Shaping a minibinder against an acyl carrier protein

The binder in this study covers a largely helical face of an acyl carrier protein from Actinocrinis sp. Leucine, valine and tyrosine side chains make much of that surface hydrophobic, and aspartates and glutamates add negative charge. All structures and outcomes here are computed with a structural model, so they are plausible predictions that no experiment has checked.

Target sequence: MNARMLTLAPEQREAALREWLVHRLARYLGRLDIDPLVPLAEYGIDSLVALNLYGDVEEELGLPVDVTVVLDYPTVAALAEHLSQQADDSRAQSGTIAPGGTPPRDGRNSERSRP

Starting binder, 88 residues: SVRREIRFYRRRLRWIRRKKREARRDRRELEEDIREAEEAGDEELAEAYKRQYRKLKRLMRLLDEAEEDAKEILRELEELEEALEAAN

Backbone model:
């Protein structure tokens, strides 16, 4: 899978992220029964597995991982919801690049500062 | 394959080390924020920064642990690769 899932509608994106995360964890843990609603700590996940998952998110999906947020999302479902929201926030913050060669000026960058 | 796993853990070590550098920078910034809030007499703000500082220190310990684990795995994979090459 690649970053194309980040362009899906929010609910579809969250579901795709959930599946992507489950698949990654299943590989790291050698298990097929990852439940997105079970806290990751109950799977005996150590710090390397958790950080591998977050590293995969940043490297494969292009979503920067804030190290202070890593500890706040104890389930696959919670993390998928956060990443889906983060993708929306990133698009709103950075403005939209139009298809083709000329990026748009912005969607919301009317006046930046002063009066 | 063993080579693919070696490449993966080398990338992950670089990622972890980058996150450690970012955390050290964030720690310095929080230390200054705490000092400034205390100098301003804003005890509620200072305490909010201190809570974040404690969370950041916990994360830094996890990053240290993950780095050590990844280094051990990588060393074992490199030894396995050498053994497999010697057997051929």
């Amino acid at each position: 899978m690649n970053a194309r899932m980040l362009t899906l509608a929010p609910e579809q994106r969250e579901a795709a992220l959930r599946e992507w995360l489950v698949h990654r964890l299943a590989r790291y843990l050698g298990r097929l029964d990852i439940d997105p609603l079970v806290p990751l700590a109950e799977y005996g996940i150590d710090s390397l597995v958790a950080l591998n998952l977050y590293g995969d998110v940043e490297e494969e999906l292009g979503l920067p991982v804030d190290v202070t947020v890593v500890l706040d999302y104890p389930t696959v479902a919670a993390l998928a919801e956060h990443l889906s929201q983060q993708a929306d926030d990133s698009r709103a913050q950075s403005g939209t690049i139009a298809p083709g060669g000329t990026p748009p000026r912005d969607g919301r960058n009317s006046e930046r500062s002063r009066p | 394959s063993v080579r693919r796993e070696i490449r993966f853990y080398r990338r992950r070590l670089r990622w972890i080390r980058r996150k450690k550098r970012e955390a050290r920078r964030d720690r310095r910034e929080l230390e200054e924020d705490i000092r400034e809030a205390e100098e301003a007499g804003d005890e509620e703000l200072a305490e909010a920064y201190k809570r974040q500082y404690r969370k950041l220190k916990r994360l830094m310990r996890l990053l240290d642990e993950a780095e050590e684990d990844a280094k051990e795995i990588l060393r074992e994979l490199e030894e396995l690769e050498e053994a497999l090459e010697a057997a051929n």

The binder meets the target with two helices. On the first, Phe8 rests against the target's Asn52, and Trp15 lies across the target's Leu51, Tyr54 and Gly55. The binder's Arg11, Arg12, Arg18 and Lys19 form salt bridges with an acidic strip made of the target's Asp56, Glu58 and Glu59. On the second helix, Leu59, Leu62, Leu63 and Ala66 together cover the target's Ser47, Leu48, Leu51, Val67 and Leu71. Each variant alters the running best, the top-ranked binder so far, and is compared with it.

The first variant combines p.Gln52Glu and p.Arg58Phe, and it ranks better than the start. Both sit on the binder's second helix, where Arg58 only grazes the target's Leu71 and the new phenylalanine settles against it. Position 52 loses a faint contact with the target's Thr68. An aromatic ring beside a leucine is the more obvious source of the gain, but this variant cannot separate the two substitutions. Both are carried forward.

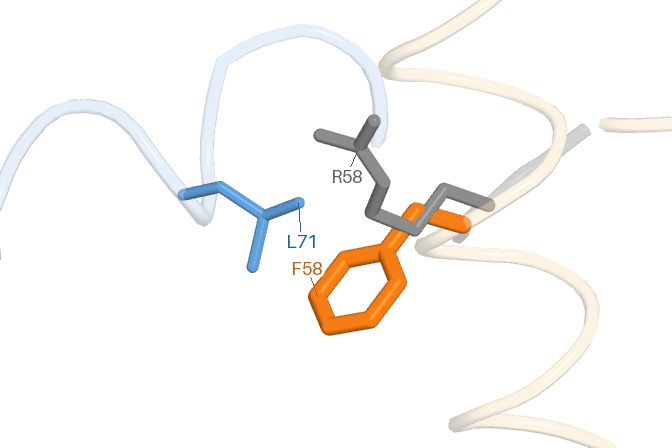
The binder's p.Arg58Phe, with the old side chain in gray, the new one in orange and the target's Leu71 in blue. The close-ups each come from a single predicted structure, whose polar contacts are dashed; the description keeps to bonds found in a majority of the models.

With p.Phe8Lys, predicted binding is much weaker. The binder's Phe8 lies against the target's Tyr28 and Asn52, and with lysine there the binder can no longer be placed reliably. A flexible, charged side chain is probably a poor stand-in for a flat ring next to a tyrosine. The binder keeps Phe8.

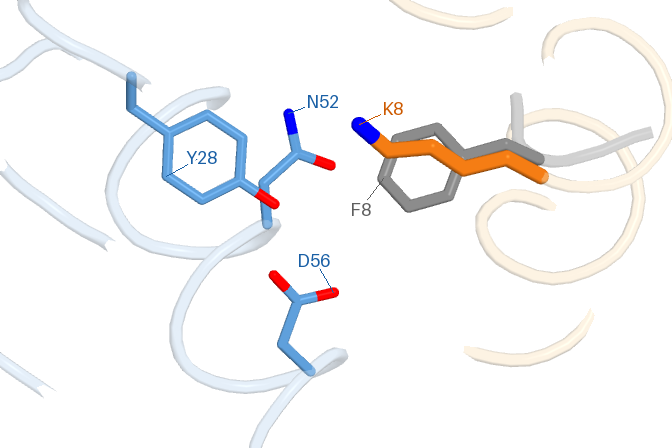
The p.Phe8Lys substitution near the target's Tyr28, Asn52 and Asp56.

On the second helix, p.Glu65Tyr makes a far poorer predicted binder. The binder's Glu65 hydrogen bonds to the target's Ser47, whereas the tyrosine variant gives no trustworthy arrangement of the complex. Losing that bond or having to fit a bulky ring could be responsible. The glutamate stays.

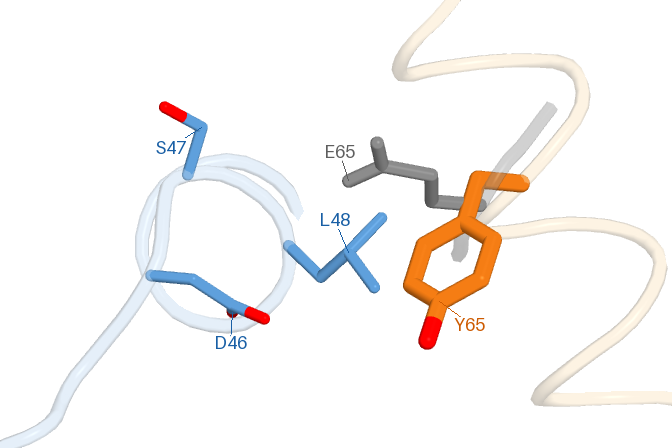
The p.Glu65Tyr substitution with the target's Asp46, Ser47 and Leu48.

The substitution p.Arg11Lys is predicted to diminish binding. Either side chain at this first-helix position leans on the target's Glu59 and forms a salt bridge with it, so the contacts do not explain the difference. Arginine's broad guanidinium group may simply hold a carboxylate better than lysine's amine does. The binder retains Arg11.

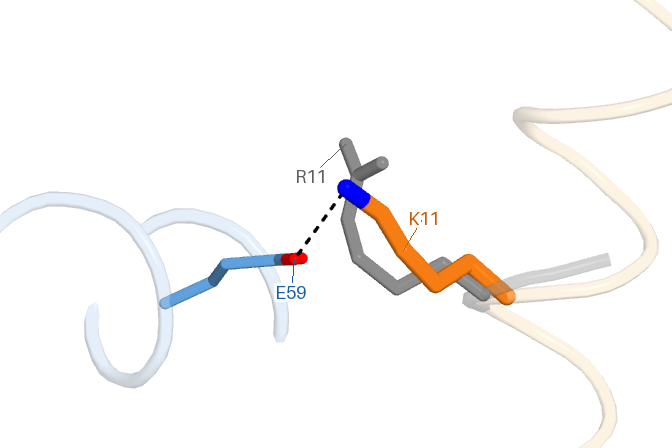
The p.Arg11Lys substitution beside the target's Glu59.

With p.Asp69Gly, predicted binding is stronger. The binder's Asp69, on the second helix, touches the target's Leu48 but also sits close to the target's Asp46, another negative charge. Glycine gives up most of the leucine contact and removes the charge, which suggests that relief from repulsion outweighs the lost packing. This variant becomes the running best.

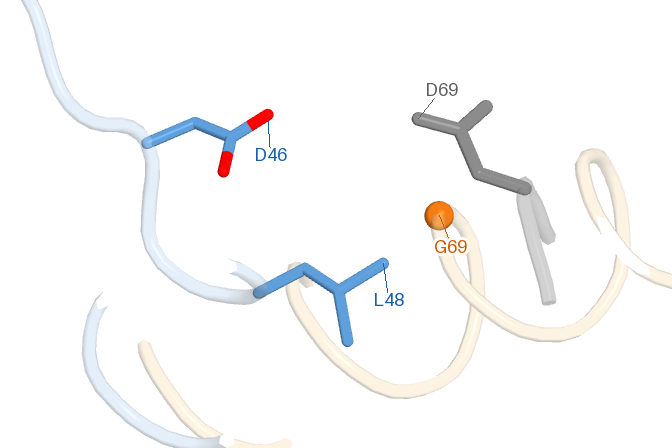
The p.Asp69Gly substitution with the target's Asp46 and Leu48.

Pairing p.Arg11Leu with p.Asp26Lys gives a variant that ranks far worse. The binder's Leu11 cannot form arginine's salt bridge and only brushes the target's Glu59. Further along the first helix, Lys26 gains a salt bridge to the target's Asp66 where aspartate has no lasting partner, and the binder's Leu59 picks up the target's Val70. The lost arginine is a reasonable suspect, since even lysine is a poorer fit there, but either substitution could contribute. Neither is kept.

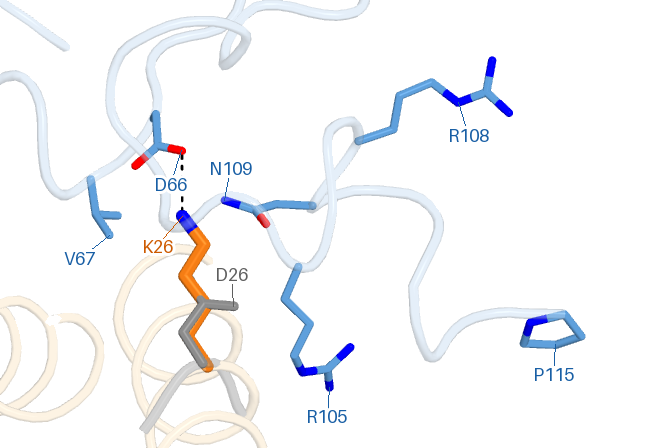
The p.Asp26Lys substitution among target residues including Asp66, Val67 and Arg105.

Together, p.Glu52Asp and p.Ala66Leu are predicted to diminish binding sharply. The binder's Glu52 has no stable contact with the target, but its Ala66 nestles against the target's Ser47, Leu48 and Leu51. Leucine may be too large for that space, although the variant's placement is too uncertain to show a clash or to rule out a role for position 52. The running best is unchanged.

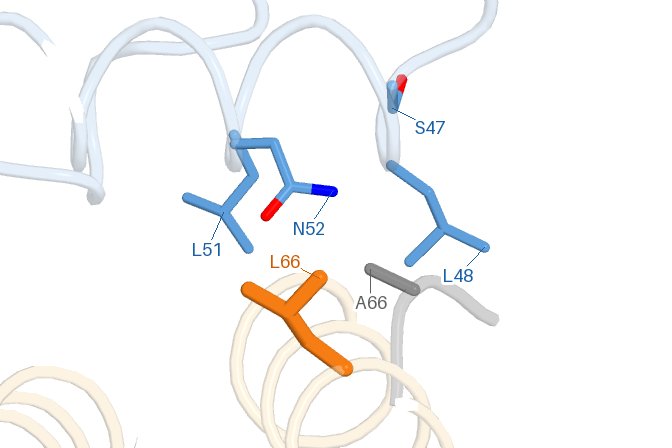
The p.Ala66Leu substitution facing the target's Ser47, Leu48, Leu51 and Asn52.

The variant carrying p.Glu29Arg and p.Leu62Gly is a much poorer predicted binder. On the binder's first helix, Glu29 forms a salt bridge with the target's Arg105, while the new arginine lies against the target's Arg114, positive beside positive. The binder's Leu62 lightly touches the target's Ser47 and Leu71, and glycine keeps only a trace of contact with the serine. Repulsion and a less stable second helix could both play a part. The pair is dropped.

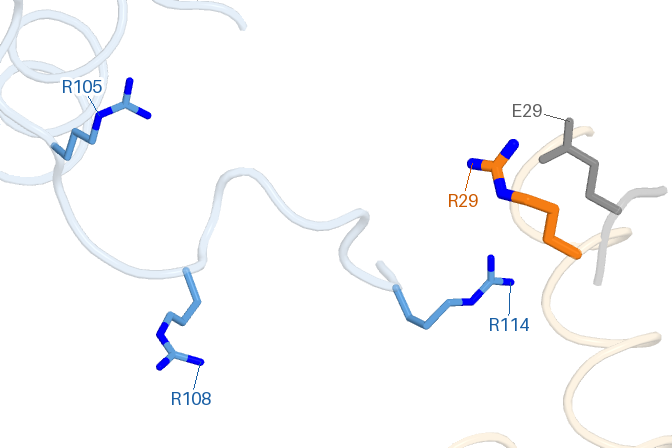
The p.Glu29Arg substitution near the target's Arg105, Arg108 and Arg114.

On the first helix, p.Ala23Phe ranks far worse. The binder's Ala23 makes no persistent contact with the target, and the phenylalanine variant yields no dependable complex, so the contacts offer no explanation. The ring may be hard to accommodate among its present neighbors. The running best stays as it is.

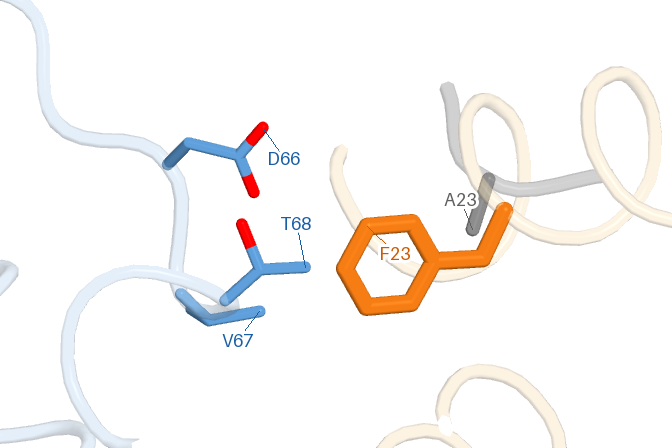
The p.Ala23Phe substitution with the target's Asp66, Val67 and Thr68.

The substitution p.Leu62Met is predicted to boost binding. Where leucine skims the target's Ser47 and Leu71, methionine also reaches the target's Ala50, Leu51 and Val70. All these contacts are light, but an unbranched, flexible side chain seems able to follow this mostly nonpolar surface more closely. Met62 joins the running best.

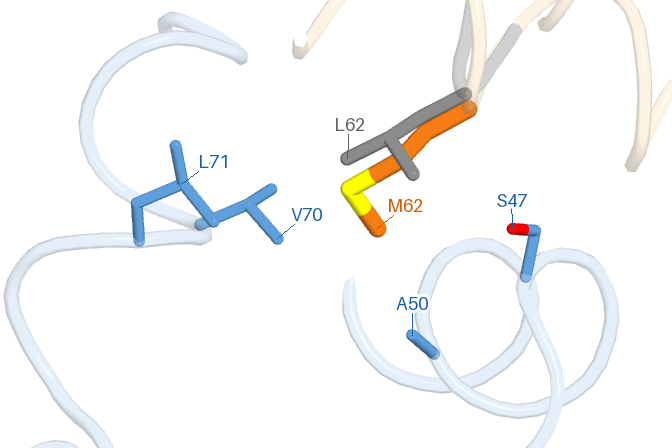
The p.Leu62Met substitution among the target's Ser47, Ala50, Val70 and Leu71.

Combining p.Ala23Phe with p.Leu59Gly produces a better predicted binder. The binder's Leu59 lies against the target's Val67 and Val70, whereas glycine only grazes the target's Val67 and Thr68, and the binder's new Phe23 now covers those two residues. Nearby contacts shift as well. The binder's Phe58 adds the target's Thr68 and Val70, and its Lys55 meets the target's Leu71. Its Lys19 loses contact with the target's Val67 and a hydrogen bond to the backbone of the target's Val65.

The same phenylalanine thus fares very differently in different surroundings. Removing the leucine plausibly makes room for the ring, though the binder has also gained Met62 in the meantime, and p.Leu59Gly is not tested alone. Both substitutions are carried forward.

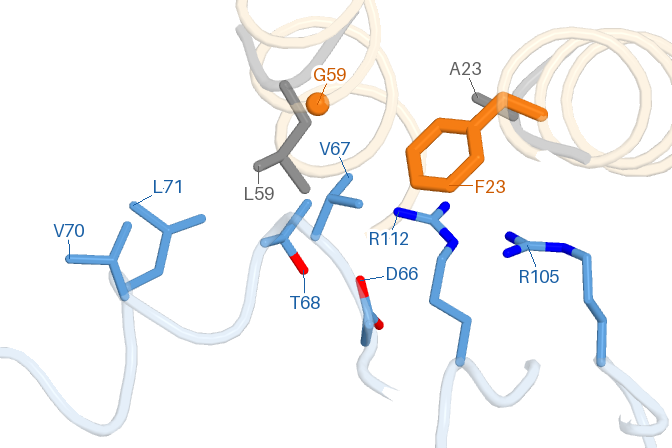
The p.Leu59Gly and p.Ala23Phe substitutions with target residues including Val67, Thr68, Val70 and Leu71.

With p.Phe58Met, predicted binding is weaker. The binder's Phe58 spans the target's Thr68, Val70 and Leu71, and methionine holds only the last of these. The binder's Lys55 and Leu63 also lose their packing against the target's Leu71 and Val67, respectively, although its Lys19 regains the backbone hydrogen bond. The breadth of the ring appears to matter, and the phenylalanine stays.

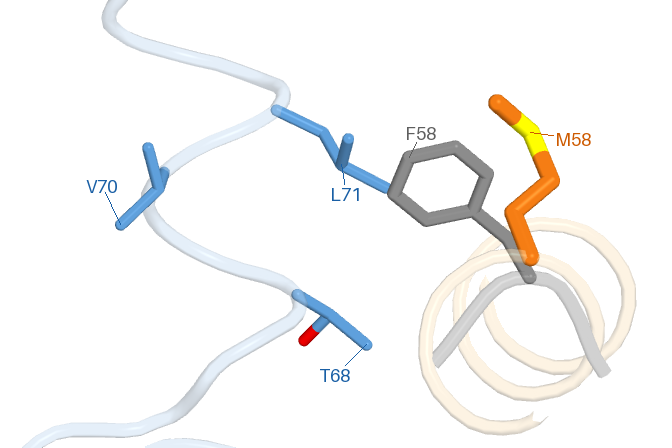
The p.Phe58Met substitution beside the target's Thr68, Val70 and Leu71.

A variant with both p.Glu29Asp and p.Phe58Met ranks worse than the running best. Methionine again keeps only the target's Leu71, which again loses its contact with the binder's Lys55. The binder's Glu29, by now paired with the target's Arg114, loses that salt bridge when shortened to aspartate. Since p.Phe58Met is unfavorable alone, the cost of the shorter acid is unclear. Neither is adopted.

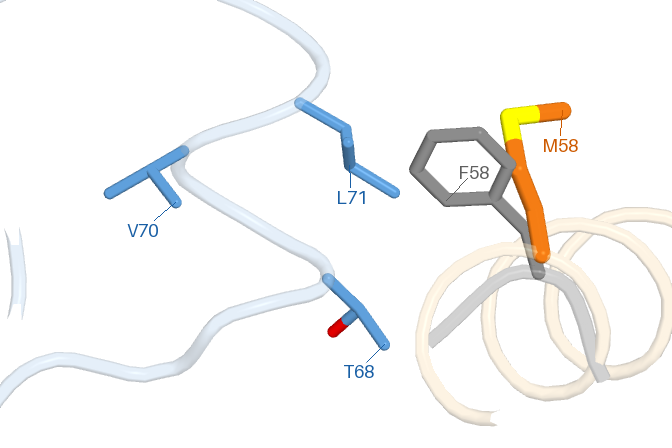
The p.Phe58Met substitution from this pair, with the target's Thr68, Val70 and Leu71.

The substitution p.Leu63Ile leaves predicted binding about the same. The binder's Leu63 contacts the target's Leu51 and Val67, and isoleucine keeps only the valine, which the binder's Met62 now also reaches. The binder's Arg11 and Phe58 lose packing against the target's Glu59 and Thr68, respectively. The gains and losses may roughly cancel, and the leucine is retained.

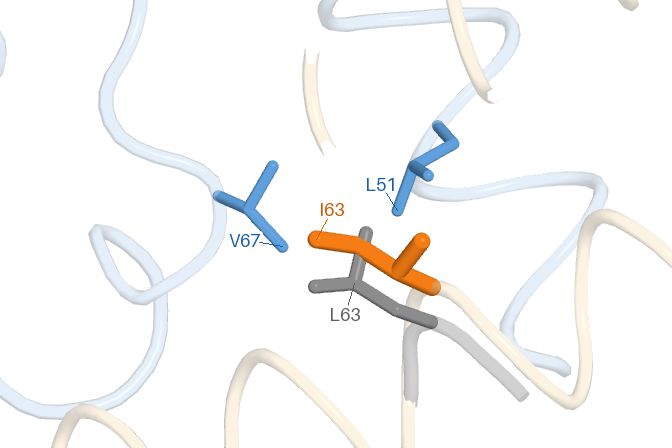
The p.Leu63Ile substitution with the target's Leu51 and Val67.

With p.Phe23Leu and p.Ala48Arg, the design ranks about level with the running best. The binder's Leu23 only brushes the target's Val67, where the ring covers both that valine and the target's Thr68. The binder's Lys19 returns to the valine, perhaps compensating, while its Phe58 loses the threonine. Position 48, on the second helix, has no lasting target contact with either side chain. The pair is not carried forward.

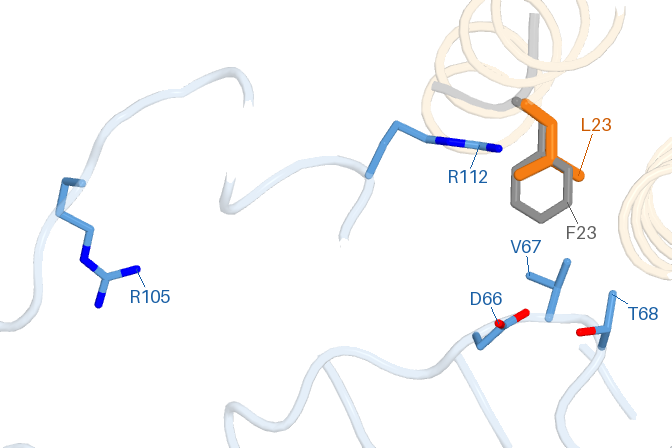
The p.Phe23Leu substitution near target residues including Asp66, Val67 and Thr68.

The combination of p.Glu52Leu and p.Phe58Met makes a poorer predicted binder. Neither residue at binder position 52 engages the target steadily. Methionine once more gives up the target's Thr68 and Val70, and the binder's Lys55 shifts from the target's Leu71 to that threonine. The result resembles p.Phe58Met alone, pointing to the missing ring as the likely cause. Both substitutions are set aside.

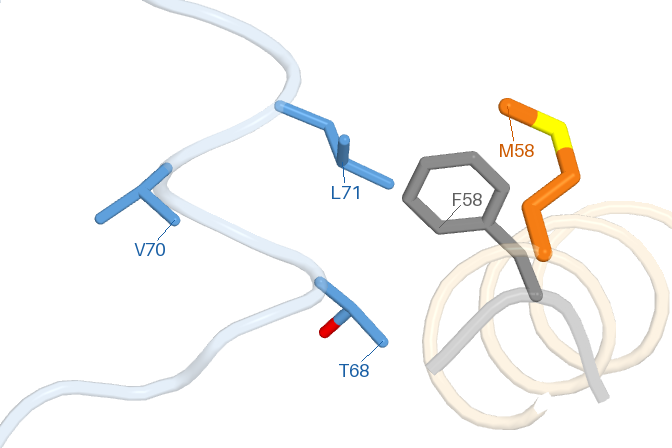
The target's Thr68, Val70 and Leu71 around the binder's p.Phe58Met.

The best design overall carries p.Ala23Phe, p.Gln52Glu, p.Arg58Phe, p.Leu59Gly, p.Leu62Met and p.Asp69Gly. It ranks far better than the start, and its interface is predicted with confidence.

Final binder: SVRREIRFYRRRLRWIRRKKREFRRDRRELEEDIREAEEAGDEELAEAYKREYRKLKFGMRMLDEAEEGAKEILRELEELEEALEAAN

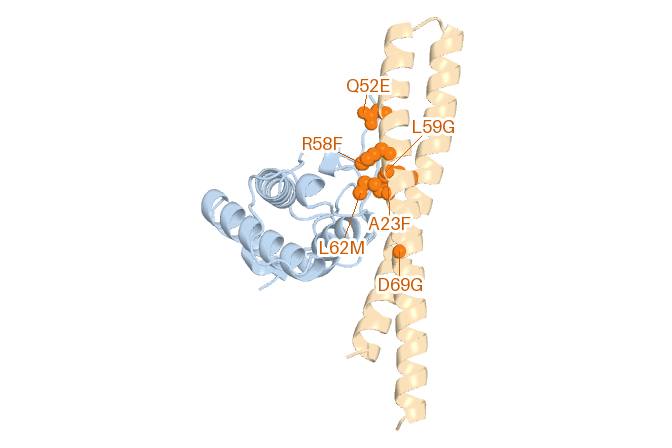
The whole final complex, with the target in pale blue, the binder in pale orange and the side chains that differ from the start as orange spheres.

Against this target, the predictions favor a first helix that combines aromatic rings with matched charges. The binder's Phe8 lies by the target's Tyr28 and Asn52, and its Arg11, preferred over lysine, pairs with the target's Glu59. The binder's Arg12, Trp15 and Lys19 also carry the interface along the acidic strip, though no variant tests them. Further along, the binder's Glu29 faces target arginines, so an acid appears to suit that spot.

On the second helix, the predictions favor nonpolar side chains of suitable size: a broad ring at 58 for the target's Thr68, Val70 and Leu71, flexible methionine at 62, leucine or isoleucine at 63, and probably a small residue at 66. The binder's Glu65 adds a hydrogen bond to the target's Ser47. A large hydrophobic residue at binder position 23 does well alongside Gly59 and Met62, so these positions are best considered together. In the binder, the predictions argue against lysine at 8, methionine at 58, tyrosine at 65, phenylalanine at 23 while 59 and 62 are both leucine, and an aspartate at 69 next to the target's Asp46.